The target is a cupin from Planctomycetota: MTISLVEFEPHATVEPHSHPHEQMGILLTGNLTFVIAGESHPVHAGGMWRIPGGVEHSAIAGSEAVQAIDIFHPVRADYQ

The starting design is an antibody Fv: VH: QVQLVQSGAEVKKPGSSVKVSCKASGGSFTSYSIHWVRQAPGQGLEWIGRILPKNGGTNYNQKFKGRATITADKSTSTAYMELSSLRSEDTAVYYCARDENDDNLSLGYWGQGTLVTVSS VL: QIQLTQSPSSLSASVGDRVTITCSASSSISFVYWYQQKPGKAPKAWIYYANNLESGVPSRFSGSGSGTDYTLTISSLQPEDFATYYCQQISSSSTTFGGGTKVEIK

Predicted complex (target, then binder):
Amino acid sequence: MTISLVEFEPHATVEPHSHPHEQMGILLTGNLTFVIAGESHPVHAGGMWRIPGGVEHSAIAGSEAVQAIDIFHPVRADYQ
Amino acid sequence: QVQLVQSGAEVKKPGSSVKVSCKASGGSFTSYSIHWVRQAPGQGLEWIGRILPKNGGTNYNQKFKGRATITADKSTSTAYMELSSLRSEDTAVYYCARDENDDNLSLGYWGQGTLVTVSS
Amino acid sequence: QIQLTQSPSSLSASVGDRVTITCSASSSISFVYWYQQKPGKAPKAWIYYANNLESGVPSRFSGSGSGTDYTLTISSLQPEDFATYYCQQISSSSTTFGGGTKVEIK
């Protein structure tokens, strides 16, 4: 299991991608909208998300900077 | 019921500056970005820049090379865009616009536009 | 910065026709927005996040695409749909509009 603190600049985007790892997280500050399997999911501070492994997703930060905790299972060796 | 009301039309000479105002009402002024977008006659939309009034953070279209300055006055709920060293190709309608909300970053609210004419 | 190219720049079509407008990005993006603008008016937000209709937009409109290629489709063109349509992307450093597609009704 990999746990990361992530930060986004205002209006930053994460391009559509997939990975084998299950991804979960919690939004600490700011606003973040995910697109998961073609459906948009807005998340506000204190909100949580889960993305099954292999599912395509993307994200965009709102007008304020974002802090979030990302959690991957199994471990993401590429984050070392 | 969010409204953006802009200052009136201006006629300017080349080499001068213009400052357009955008007064917001009916919603939070500080929580959402205010964008400036222009449209020359018969032409498309061109983004100039944006400001988040809460912290004054700005981003600009590189094309304007420091000629554009975007500010916000929280006490009056008014955003400003100043364009310096005006040229005839700066003749356009200048719009202010605001993000729809935190969940939809499209420009959902637009001012009425301000015509700026630059002529010799 | 990402450039958006719309095609065609203009088109004429009859009431009832299916119309497709394209927006191509210079590099991969995920978040495309569409605007409708009528002469003398400010643009209106029309489609957000590539495929979500804004409130009040008729169901004959749809958006689709991914990566670098996005479309706006009108399934059965109506007289009130004549307008110019713009695509847009937003990034942390800038925002980019496409050049627009003018739709004229014969």

The site spans target strands carrying H11, T13, V35 and I60, bordered by polar loop residues such as H44, S63 and E64. Binder residues are marked VH or VL, unmarked residues are the target's, and numbering is sequential along each chain. All structures and binding changes here are computed, not measured.

## Mutant 1

Problem: Would adopting VH D103N, VL I29L and VL S91D improve the starting design?

Solution: No, a setback is predicted. VH 103 loses its charge and hydrogen-bonds to T33 instead of H44, while both VL positions only graze the target. The H44 bond may matter, but its effect is not isolated.

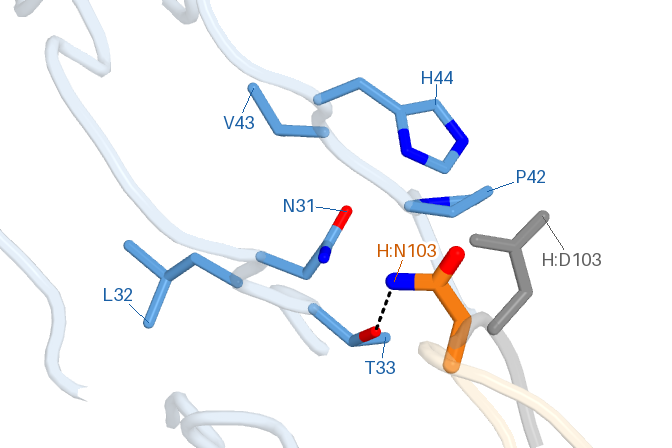
VH D103N near T33, P42 and H44, with the old side chain gray, the new orange and target residues blue. In every panel, a dashed line is a polar contact in that particular model; the text goes by what most predictions agree on, which may be fewer bonds.

## Mutant 2

Problem: Where does VH K54H with VL F31S stand against the starting design?

Solution: Far behind in predicted binding. VH K54 originally forms a salt bridge with E64, and VL F31 lies against T13, V35 and S58 through I60. The mutant cannot be placed reliably, so lost charge and packing are only plausible causes.

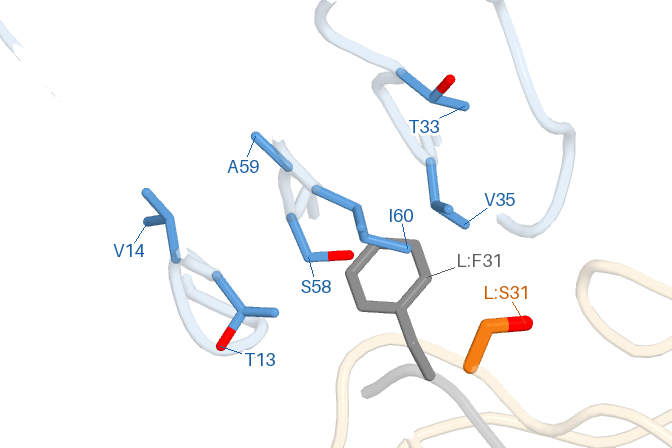
VL F31S near T13, V35 and I60.

## Mutant 3

Problem: VH D103G, VL Y33I and VL N52R make a better binder. Agree or disagree?

Solution: Disagree; predicted binding is far worse. Glycine removes the side chain that meets P42 and H44, while the original VL residues only brush I60 and S40. No dependable structure emerges to apportion blame.

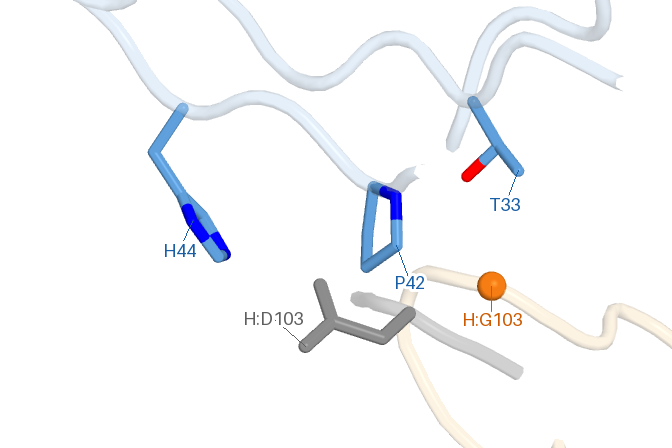
VH D103G near T33, P42 and H44.

## Mutant 4

Problem: Is the binder worse after VL F31Y and VL S91K?

Solution: Yes, far worse by prediction. A hydroxyl joins the closely packed VL 31 ring, and a long cation replaces serine near H11. Either might fit poorly, but the new contacts are uncertain.

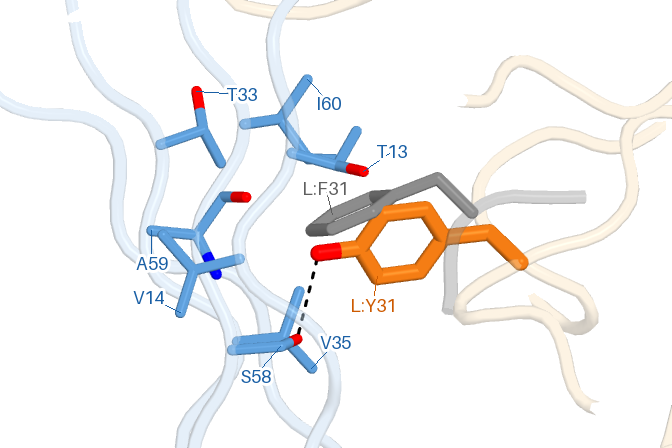
VL F31Y near V35, S58 and I60.

## Mutant 5

Problem: Should we expect VL S30A and VL S91N to leave binding intact, or change it?

Solution: Expect a change for the better. VL 30 shifts its packing from P16 to T13, and VL 91 now brushes T13 as well as H11. Contacts also appear elsewhere with H11, E15 and V35, suggesting a snugger overall fit. Both mutations carry forward.

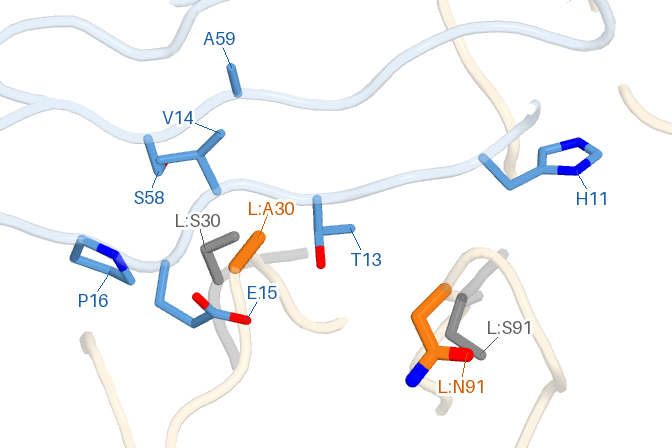
VL S30A and VL S91N near H11, T13 and P16.

## Mutant 6

Problem: Would VH D102L, VL Y49T and VL S92W improve the best design so far?

Solution: No, they bring a large predicted setback. Leucine cannot reproduce VH D102's hydrogen bonds to S63, threonine replaces a ring covering T33, V35, S40 and I60, and tryptophan adds bulk beside A12. Without a trustworthy pose, all three remain suspects.

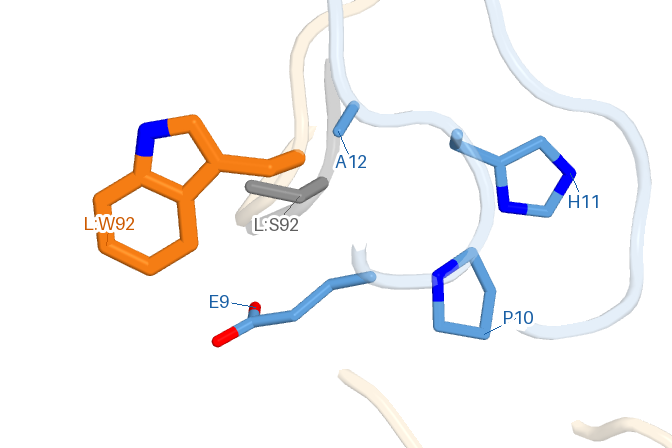
VL S92W, laid onto the earlier design's pose, near E9, H11 and A12.

## Mutant 7

Problem: Where does VH D99S with VL N91I stand against the best design so far?

Solution: Far behind, as modelled. The original residues only skim H11, S63 and T13, and the mutant's placement is unresolved, so contacts do not explain the drop.

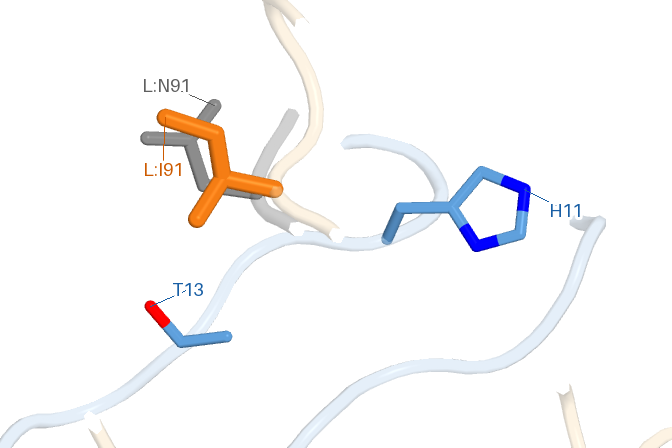
VL N91I near H11 and T13.

## Mutant 8

Problem: VH D99L, VL I29V and VL S92K improve binding. Agree or disagree?

Solution: Disagree; predicted binding is about equal. VL K92 keeps the backbone hydrogen bond to H11 and adds a salt bridge to E9. The other two positions stay peripheral, and VL Y49 loses V35, perhaps offsetting the gain. The mutant is set aside.

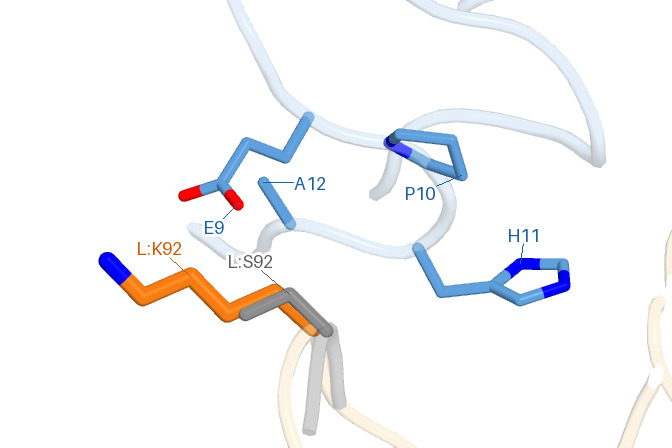
VL S92K near E9, H11 and A12.

## Mutant 9

Problem: Is the binder worse after VL I90L and VL N91P?

Solution: Yes, it is predicted to bind far worse. VL 90 moves from H11 to I60, while proline keeps only asparagine's faint contacts. Packing against E15, V35 and E64 is lost elsewhere, so a reshaped loop may disturb the wider interface.

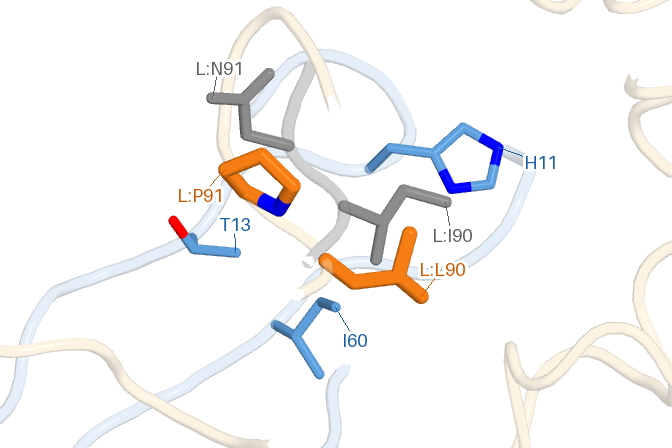
VL I90L and VL N91P near H11, T13 and I60.

## Mutant 10

Problem: Should we expect VH Y32L, VH D99L and VL S92K to preserve binding, or change it?

Solution: The predicted change is for the better. VL K92 again pairs with E9 and retains the H11 backbone bond. Both leucines make only glancing contact, like their predecessors, but VH S33 gains hydrogen bonds to H11 and S63.

Mutant 8 shares two of these mutations, hinting that VH Y32L helps position its neighbour, though that mutant also carries VL I29V. All three carry forward.

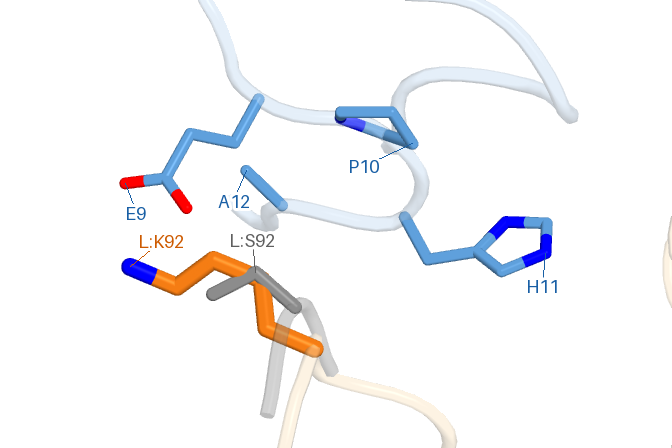
VL S92K beside E9, P10, H11 and A12.

## Mutant 11

Problem: Would switching to VH N59I, VH D102S and VL N91F be an improvement?

Solution: No, the computed setback is large. In the best design so far, VH D102 hydrogen-bonds to S63 and VL N91 now does so to T13, while VH N59 grazes P10. Losing those bonds could explain it, although the mutant has no reliable pose.

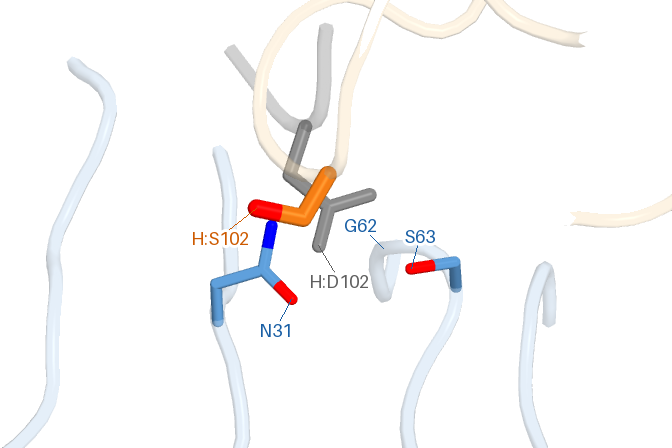
VH D102S near N31, G62 and S63.

## Mutant 12

Problem: Where do VH R50L, VL I90V and VL N91L leave the binder?

Solution: Far behind the best design so far, by prediction. VH 50 loses its bond to the S63 backbone and most contact with H11. VL 90 keeps I60 but releases H11, and VL 91 trades its T13 bonds for packing against E15. Together, these suggest a loosened hold on the H11 strand.

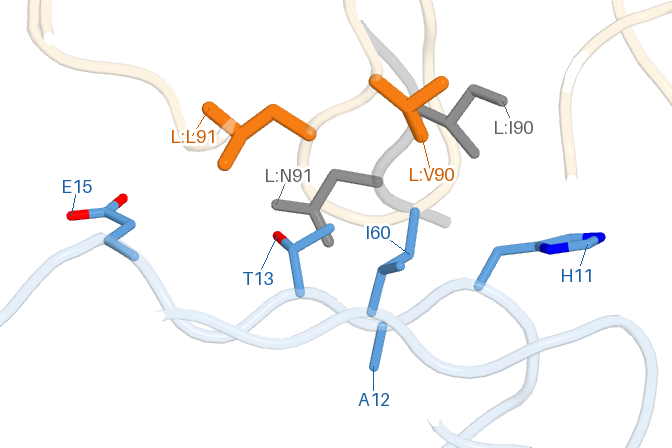
VL N91L and VL I90V near H11, T13, E15 and I60.

## Mutant 13

Problem: VL F31Y, VL Y49D and VL I90V give a better binder. Agree or disagree?

Solution: Disagree; modelled binding is worse. VL Y31 gains hydrogen bonds to the target backbone, but VL D49 retains only S40, and VL V90 no longer packs against H11 or I60. VL A30 and VL N91 also lose interactions with T13. The new bonds apparently cannot repay these losses.

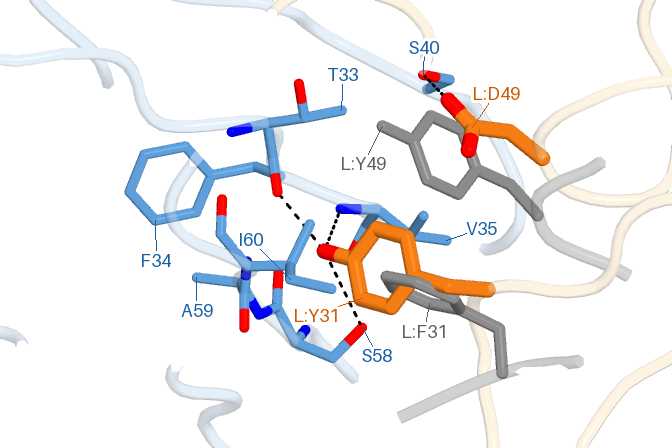
VL F31Y and VL Y49D near T33, V35, S40 and I60.

## Mutant 14

Problem: Is the binder worse after VH L52N, VL I29V and VL Y49V?

Solution: No, it is predicted to bind better. VL V49 keeps T33 and S40 but gives up V35 and I60, VH 52 sheds packing against S63 and E64, and VL 29 stays peripheral.

The benefit may be indirect: although VH S33 loses its hydrogen bonds, VH S31 gains one to E64, VL N52 gains one to S40, and VL S28 regains E15. All three mutations carry forward.

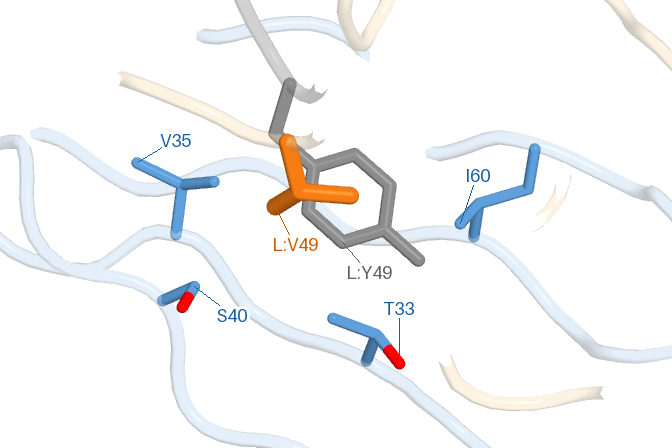
VL Y49V near T33, V35, S40 and I60.

## Mutant 15

Problem: Should we expect VL S28D and VL Y33F to leave binding intact, or change it?

Solution: Expect it to stay roughly intact. VL 28 still rests against E15, and VL 33 loses only a faint touch on I60. Gains and losses elsewhere seem to balance, and neither mutation is kept.

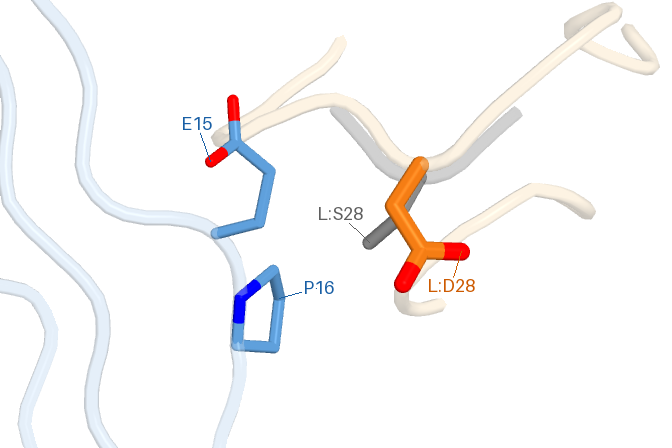
VL S28D near E15 and P16.

## What this target wants

The overall best is mutant 14, predicted to bind far better than the start: VH: QVQLVQSGAEVKKPGSSVKVSCKASGGSFTSLSIHWVRQAPGQGLEWIGRINPKNGGTNYNQKFKGRATITADKSTSTAYMELSSLRSEDTAVYYCARLENDDNLSLGYWGQGTLVTVSS VL: QIQLTQSPSSLSASVGDRVTITCSASSSVAFVYWYQQKPGKAPKAWIYVANNLESGVPSRFSGSGSGTDYTLTISSLQPEDFATYYCQQINKSSTTFGGGTKVEIK

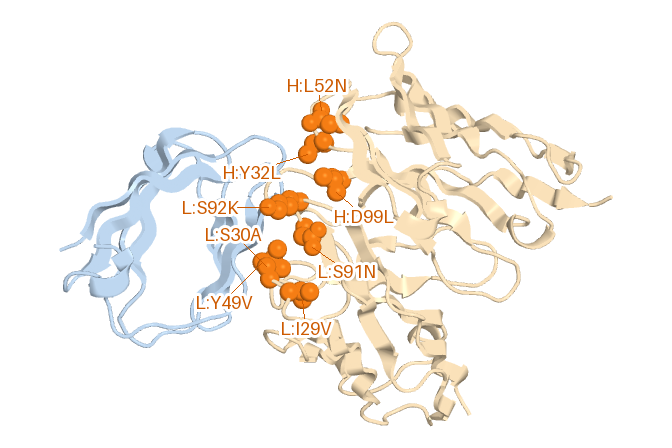
The final complex, with the target pale blue, the binder pale orange and side chains that differ from the start as orange spheres.

It carries VH Y32L, VH L52N, VH D99L, VL I29V, VL S30A, VL Y49V, VL S91N and VL S92K. Because mutations come in groups, individual preferences are inferences.

The predictions favor a hydrophobic centre: phenylalanine at VL 31 against V35 and I60, isoleucine at VL 90 against H11, and leucine at VH 105 spanning H11 and I60. Near T13, they favor small alanine at VL 30 together with polar asparagine at VL 91. Valine can replace the ring at VL 49.

Around the edge, they favor aspartates at VH 102 and VH 103 to hydrogen-bond with S63 and H44, and lysines at VH 54 and VL 92 to pair with E64 and E9. They disfavor combinations that remove the VH aspartates or lysine, alter VL F31 or VL I90, or put charged or hydrophobic residues at VL 91.